The target was the Arf guanine nucleotide exchange factor SYT1 from Saccharomyces cerevisiae.

Target sequence: SRRSSSIVNALSSFVNLRSSSLSSSRQQHLQQQQQLQQKLDVSLEDLPPVPAPEFSDSCKDFLIKLAPYGKFIGIILTEKDDEFKKNCLNYLLTNCFEFKNDPLDIALRKLLMFLELPKETQQIDRLIMAFSFAYYKAQKSYSKKKGIECPWSNADQVYFIAFSLLMLHTDYFNPNNKSKMTKHDFVDLVHNDKYSGGNEIPMAVLTYFYENVTAK

Starting antibody Fv, numbered sequentially along each chain: VH: EVQLVQSGAEVKKPGASVKVSCKASGYTFKGYWIHWVRQAPGQGLEWIGGINPSWGTTKYRQKFQGRVTMTADTSTSTVYMELSSLRSEDTAVYYCARETRKTFGGTSPYGMDVWGQGTLVTVSS VL: DVQVTQSPSSLSASVGDRVTITCRSSQSLLYHYGYTYLSWYLHKPGKAPQLLISEVSNRFSGVPDRFSGSGSGTDFTLTISSLQPEDFATYYCMQSFQLPYTFGQGTKVEIK

Predicted complex (target, then binder):
């Protein structure tokens, strides 16, 4: 658990959004929501016991029951490898988040602004894979509606890039790391992965991601 | 060329420890889980555990918990598996293997694509 | 833990024969994004295991066309359409749905 806590600590600073966007009112709202959640200094263990799903619950029904748990919903829905909870997480990410106009790095920041990262790596994985699927579906749907080609081949590719962005952040901002990952290192990391389709991502997009992730 | 190269065969007495190395080359070491799998004589393949070298996160099969330690040295792109309190039933060929895709959780639908050549560990009186 | 069980434990066959090996999981290996976490490996004495098939049916790079995988959910099949001399080996299925990874007990394919 100490190693799981280390990865969570490293990733938690990723949520800080750069305020250089022209959509400043939207960012101000997100920042205010984040500050309010941080001011509500409660832990999951301070809340009533998490209700079990009832046999007749839809995903929506169960999510309504989870609403009082706020930022902990991601932790609750990834606690175990549970098919119903996986479906509820997918429902949440597809219906309660808007990703269609967001670059991946911004979408990740939105996710982590509203949902606390789990401590266990398998829970992190379930959350980020579910996010990647929801993001891909949103991008695919948006591209189809606009009559343009979706920039992503599949959800696995999204997951790989999401993982790479988070790994870059943890590597770059680790105070014990004297040899930070360079732009060249990051591009090689992404383009040399045979199974992910990373070599399909344009250099300009990777440069954008590197600069945005490391600019804090 | 993506490769995992393991240290050589070891002969040990019961109660001793063994430390096997697995050096990666030809790919970006960080981000990939490395798993350890063994095969005892006449037996099938058995997963022992895995490590993510980027964060040092380890996962061990329950039966090895307390006897196995996995570590990584990112400066040399090498992972190590140390197994202590050796018994005769620990005699096996030990393999390291790379998870096909980078993951937080150590699993993927694609399994393990690159395997080391194996290290025979013999435990005998 | 997720268990996978292979059948048969061994078989004898001649060069040119069609060989079928089955693998059954104690629970579905399908993730709700359409990926199924089942892979097949070939293992010869003195050599490292070799990935043959990933994600049920995707032939790994360099694996001959005579190898194919199929199945869904809990039931999976590896097929060798025309057995070659180099195919005499032990074959394993493995689930990677969750840790601990678990392998089938193996199927030894022997020359008749």
């Amino acid at each position: 658990s100490r190693r799981s806590s280390s990865i969570v600590n490293a990733l938690s600073s990723f949520v800080n959004l750069r305020s250089s966007s022209l959509s400043s009112s939207r960012q101000q709202h997100l920042q205010q929501q984040q500050q309010l959640q941080q001011k509500l200094d409660v832990s999951l263990e301070d809340l009533p016991p998490v209700p079990a799903p009832e046999f007749s619950d839809s995903c929506k029904d169960f999510l309504i029951k989870l609403a009082p748990y706020g930022k902990f919903i991601g932790i609750i829905l990834t606690e175990k490898d549970d098919e119903f909870k996986k479906n509820c997480l997918n429902y949440l990410l597809t219906n309660c988040f808007e990703f269609k106009n967001d670059p991946l790095d911004i979408a990740l920041r939105k996710l982590l602004m509203f949902l606390e990262l789990p401590k266990e790596t398998q829970q992190i994985d379930r959350l980020i894979m579910a996010f990647s699927f929801a993001y891909y579906k949103a991008q695919k749907s948006y591209s189809k509606k606009k009559g343009i080609e979706c920039p992503w081949s599949n959800a696995d590719q999204v997951y790989f890039i999401a993982f790479s962005l988070l790994m870059l952040h943890t590597d770059y901002f680790n105070p014990n790391n004297k040899s930070k990952m360079t732009k060249h290192d990051f591009v090689d990391l992404v383009h040399n992965d045979k199974y992910s389709g990373g070599n399909e991502i344009p250099m300009a997009v990777l440069t954008y991601f590197y600069e945005n992730v490391t600019a804090k | 060329e993506v490769q995992l190269v393991q240290s050589g065969a070891e002969v040990k007495k019961p109660g001793a420890s063994v430390k096997v190395s697995c050096k990666a080359s030809g790919y970006t070491f960080k981000g990939y889980w490395i798993h350890w799998v063994r095969q005892a004589p006449g037996q099938g393949l058995e997963w022992i555990g895995g490590i993510n070298p980027s964060w040092g996160t380890t996962k061990y099969r329950q039966k090895f918990q307390g006897r196995v330690t996995m570590t990584a040295d990112t400066s040399t792109s090498t992972v190590y598996m140390e197994l202590s309190s050796l018994r005769s039933e620990d005699t096996a060929v030990y393999y390291c293997a790379r998870e096909t895709r980078k993951t937080f959780g150590g699993t993927s639908p694609y399994g393990m694509d690159v395997w080391g050549q194996g290290t025979l560990v013999t435990v005998s009186s | 833990d997720v268990q996978v069980t292979q059948s048969p434990s061994s078989l004898s066959a001649s060069v040119g024969d069609r060989v079928t090996i089955t693998c059954r999981s104690s629970q579905s290996l399908l993730y709700h994004y359409g990926y199924t976490y089942l892979s097949w490996y070939l293992h010869k004495p003195g050599k490292a295991p070799q990935l043959l098939i990933s994600e049920v049916s995707n032939r790994f790079s360099g694996v001959p066309d005579r190898f194919s995988g199929s199945g869904s959910g809990t039931d999976f099949t590896l097929t060798i359409s025309s057995l070659q001399p180099e195919d005499f080996a032990t074959y394993y299925c493995m689930q990677s749905f969750q840790l601990p990874y678990t392998f089938g007990q193996g199927t030894k394919v022997e020359i008749k």

Binding was never measured; all structures and outcomes were computational predictions.

For light S54W, predicted binding shifted in neither direction, and the starting design remained the parent. Neither serine nor tryptophan at this framework position made a persistent target contact, so the added ring apparently went unused.

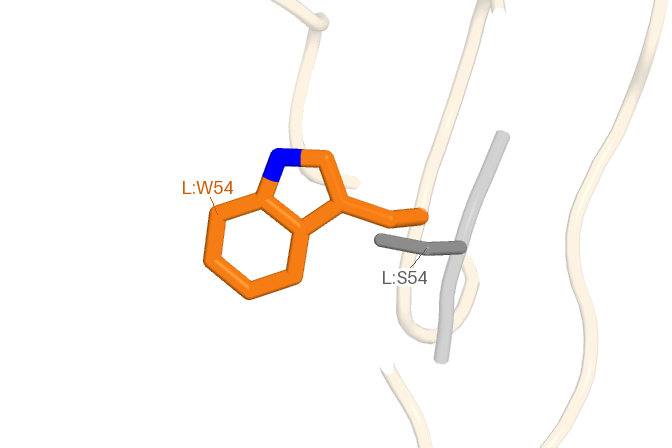
Light S54W, with the old side chain gray and the new one orange; target residues, otherwise blue, were too distant to draw. Dashes in these pictures mark polar contacts in a single prediction; the description keeps to bonds found in a majority of the models.

On heavy Y110E/light Y31S, the computed verdict was a large loss. In the parent, heavy Tyr110 in CDR-H3 hydrogen-bonded to target Asp156, and light Tyr31 in CDR-L1 lay against target Lys86 and Met129. The mutant could not be placed reliably on the target. Repulsion between glutamate and aspartate, or lost aromatic packing, may have been responsible.

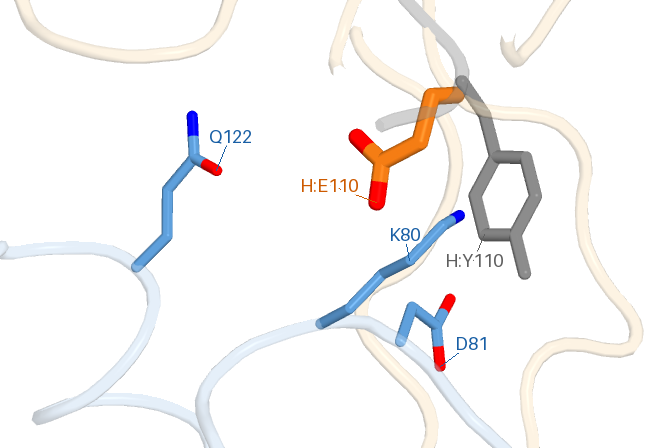
Heavy Y110E with target Lys80, Asp81 and Gln122, the parent superimposed on the mutant pose.

Were the parent to take on heavy Y32R/light Y31S, the predicted result would be much weaker binding. Heavy Tyr32 in CDR-H1 had hydrogen-bonded to target Asp193, and the light Tyr31 ring was again removed. No dependable binding geometry emerged, leaving the new contacts unknown.

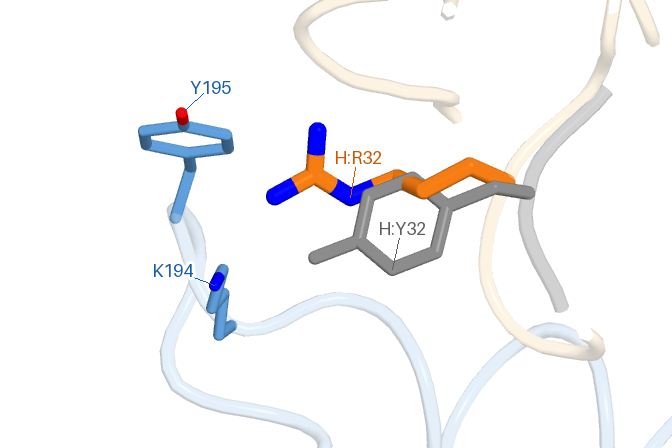
Heavy Y32R with target Lys194 and Tyr195, the parent superimposed on the mutant pose.

Under heavy W55N/light Y31S, modelled affinity fell sharply, and the pose was again uncertain. Heavy Trp55 in CDR-H2 had covered target Ile7 and Phe163, a hydrophobic surface ill suited to asparagine. Light Y31S was a plausible common cause of these three losses, but it was not examined alone.

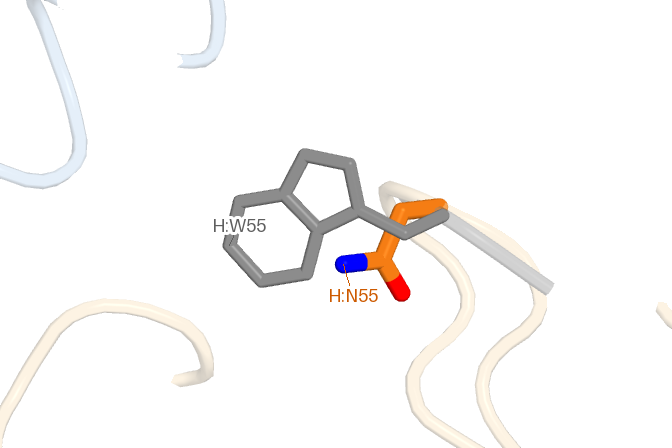
Heavy W55N, the parent superimposed on the mutant pose, with no target residue near enough to draw.

Mutant light Y35F had lower predicted affinity than the parent. The tyrosine had only grazed target Met129 and Asp156, whereas phenylalanine packed against both and Asn154. Elsewhere, however, heavy Trp55 left target Ile7, and heavy Lys102 and Gly105 lost hydrogen bonds, which may have outweighed the closer packing.

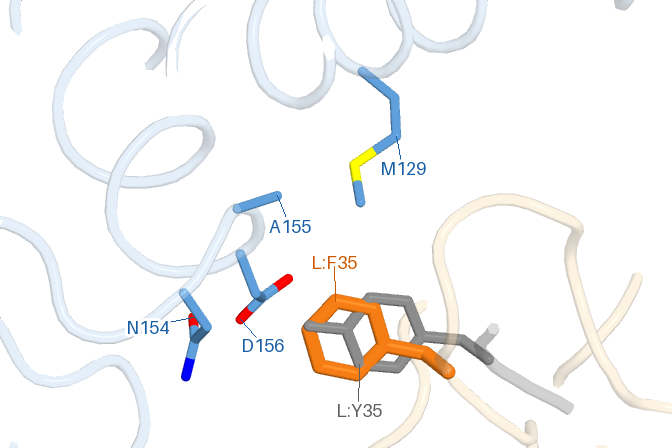
Light Y35F with target Met129, Asn154, Ala155 and Asp156.

For light S54Y, the direction of predicted binding was slightly upward, and this mutant became the parent. Unlike serine or tryptophan, tyrosine reached target Tyr195, suggesting that the fit of the ring mattered more than its bulk. The heavy Gly105 backbone also gained a hydrogen bond to target Gln122.

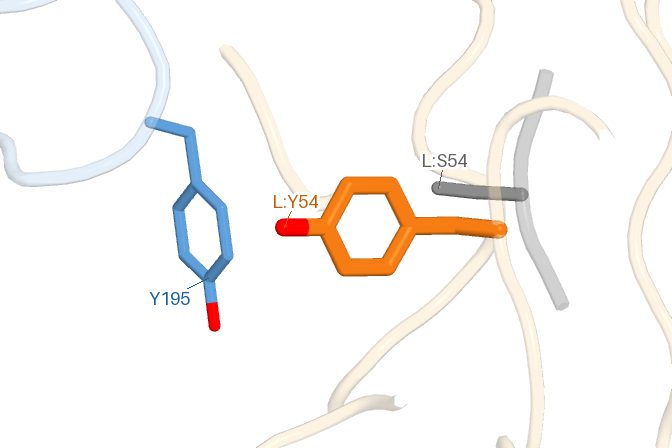
Light S54Y with target Tyr195.

The computed verdict on heavy K102P was a large gain, and the substitution was carried forward. Lysine at this CDR-H3 position had lain against target Phe160, Phe163 and Leu189; proline kept the phenylalanine contacts. It probably helped by removing a charge from a hydrophobic patch and stiffening the loop. Heavy Thr28 also acquired hydrogen bonds to target Asp188 and the Asp185 backbone.

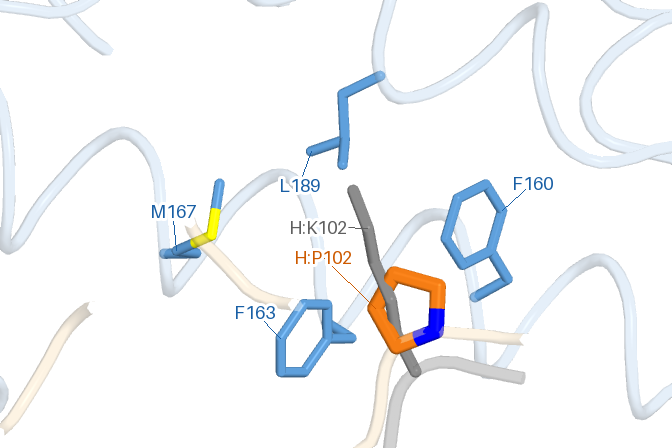
Heavy K102P with target Phe160, Phe163, Met167 and Leu189.

Were heavy G105M/light H32W added, a loss of binding would be expected. Heavy Met105 exchanged the glycine's backbone hydrogen bond to target Asp125 for packing against target Thr121, Gln122 and Asp125. Light His32 had contacted target Arg126 and Met129; tryptophan kept Arg126, left Met129, reached Lys86 and Leu89, and hydrogen-bonded to Asp81. The added contacts apparently did not compensate for those surrendered, although neither substitution could be singled out.

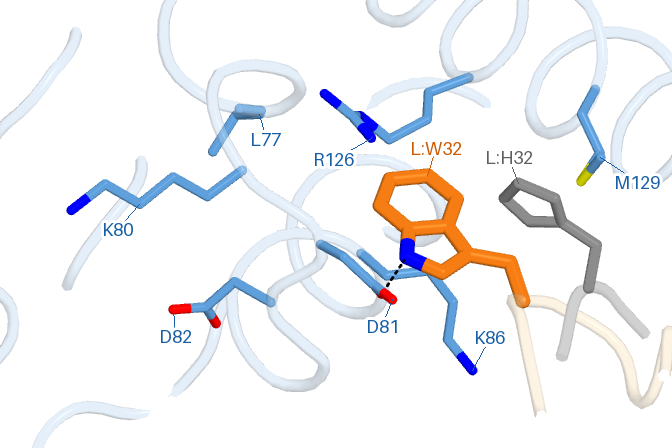
Light H32W with target residues including Asp81, Lys86, Arg126 and Met129.

Under heavy W55S/light H32W, predicted affinity moved downward. Heavy Trp55 had packed against target Ile7, Phe163 and Met167 and hydrogen-bonded to Thr170, whereas serine made no lasting contact. Light Trp32 behaved as in the preceding mutant. Uncovering the hydrophobic patch was a likely cost, but the shared light substitution may also have contributed.

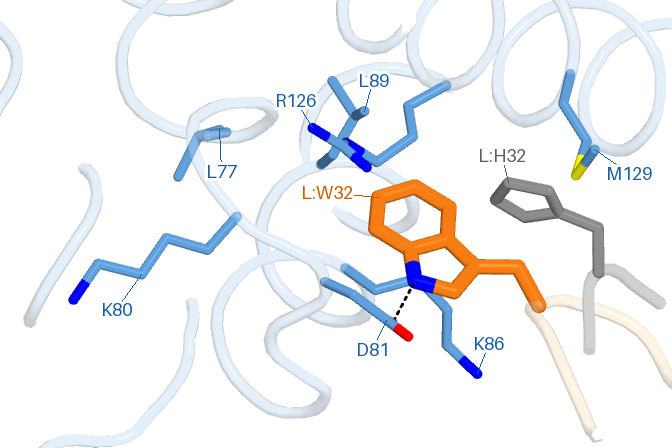
Light H32W with target residues including Asp81, Lys86, Leu89 and Arg126.

Mutant heavy W33S had far lower computed affinity than the parent. This CDR-H1 tryptophan had only brushed target Thr121, and serine held no contact, so direct interactions did not explain so large a loss. The ring may have supported neighbouring loops, since heavy Tyr32 and Ser54 lost their packing against target Leu189 and Met167, respectively.

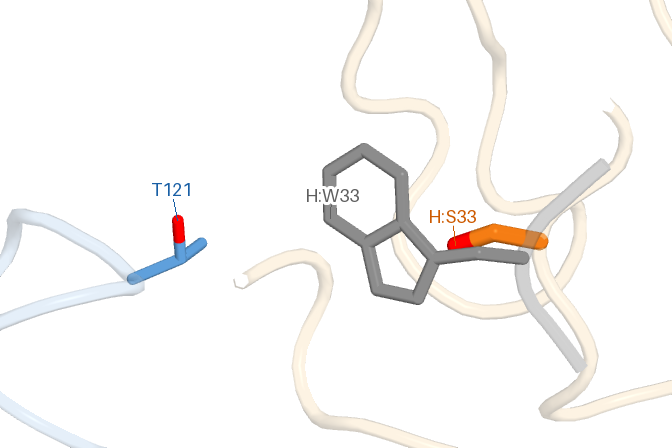
Heavy W33S with target Thr121.

For light H32Y/F97R, the predicted direction of binding was upward, and both substitutions entered the parent. Light Tyr32 retained the histidine's contacts with target Arg126 and Met129 and added Lys86. In CDR-L3, light Phe97 had scarcely reached target Asp81, whereas arginine formed a salt bridge with it. Broader packing and complementary charge could each have helped, but their effects were not separated.

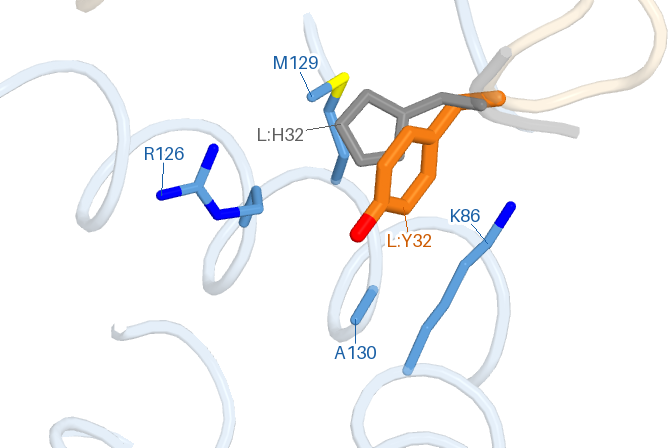
Light H32Y with target Lys86, Arg126, Met129 and Ala130.

On heavy T28K, the computed verdict was neutral, and the parent was retained. Threonine had hydrogen-bonded to target Asp188 and the Asp185 backbone. Lysine instead formed a salt bridge with target Asp185 and touched Met181, while preserving the Leu189 contact. The exchange of polar interactions appeared roughly even.

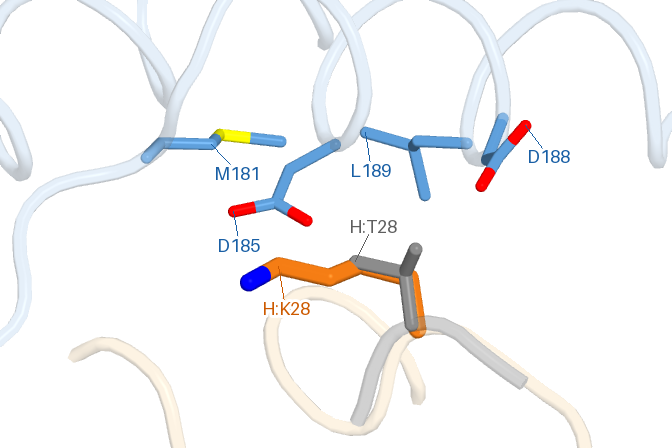
Heavy T28K with target Met181, Asp185, Asp188 and Leu189.

Were the parent to carry heavy T100Y, the predicted result would be weaker binding. Tyrosine kept the threonine's contact with target Tyr195 and added hydrogen bonds to the target backbone at Asn192 and Lys194. However, adjacent heavy Arg101 lost its packing against target Tyr159 and its hydrogen bond to Ser196, suggesting that the larger residue disturbed CDR-H3.

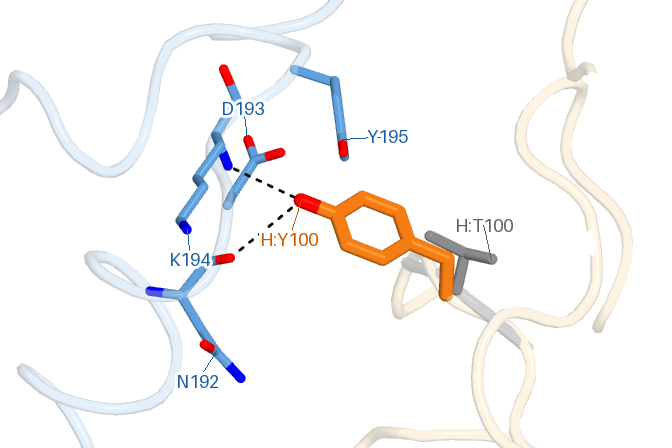
Heavy T100Y with target Asn192, Asp193, Lys194 and Tyr195.

Under heavy T100I/T103F, modelled affinity dropped steeply. Isoleucine and phenylalanine contacted target Tyr195 and Tyr159, respectively, as the threonines had. Meanwhile, the heavy Phe104 backbone lost its hydrogen bond to target Asp125, and heavy Tyr110 left target Tyr195. Either substitution, or both, may have distorted the loop by adding hydrophobic bulk.

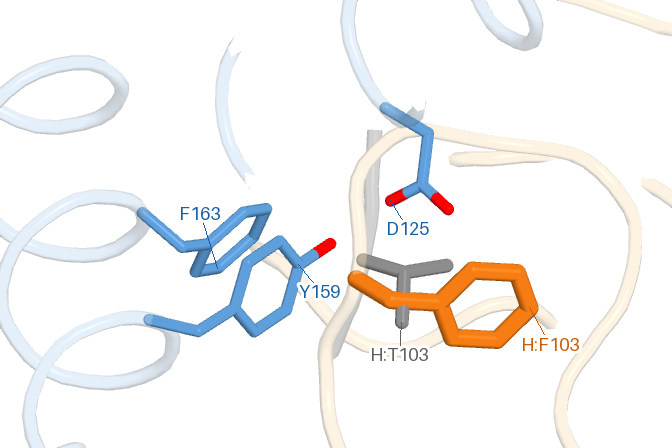
Heavy T103F with target Asp125, Tyr159 and Phe163.

The best design combined heavy K102P with light H32Y/S54Y/F97R and was predicted to bind far better than the starting antibody, with a confidently modelled interface.

Final sequence: VH: EVQLVQSGAEVKKPGASVKVSCKASGYTFKGYWIHWVRQAPGQGLEWIGGINPSWGTTKYRQKFQGRVTMTADTSTSTVYMELSSLRSEDTAVYYCARETRPTFGGTSPYGMDVWGQGTLVTVSS VL: DVQVTQSPSSLSASVGDRVTITCRSSQSLLYYYGYTYLSWYLHKPGKAPQLLIYEVSNRFSGVPDRFSGSGSGTDFTLTISSLQPEDFATYYCMQSRQLPYTFGQGTKVEIK

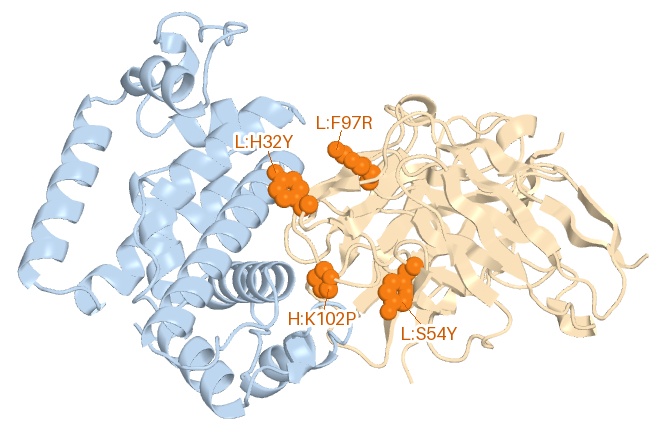
The final complex, with the target pale blue, the binder pale orange and the substituted side chains as orange spheres.

Overall, the predictions favored a nonpolar core against the target helix bearing Tyr159, Phe160, Phe163, Leu166 and Met167, supplied by proline at heavy 102 and aromatic rings at heavy 55 and 104. Around it, complementary charges paired heavy Lys30, Lys59 and Arg101 and light Arg97 with target Asp171, Glu120, Asp156 and Asp81, respectively. Tyrosines at light 31 to 33 suited target Met129, and another at light 54 suited target Tyr195. Several of these preferences rested on modelled contacts or paired substitutions alone. Heavy 28 accepted either threonine or lysine.

The predictions disfavored shrinking heavy Trp33 to serine or removing the light Tyr35 hydroxyl, as well as mutants that replaced heavy Tyr32, Trp55, Tyr110 or light Tyr31 with nonaromatic polar residues. They also favored keeping heavy 100, 103 and 105 small, with the CDR-H3 backbone hydrogen-bonded to target Asp125. New contacts were often no advantage when established ones were lost in exchange.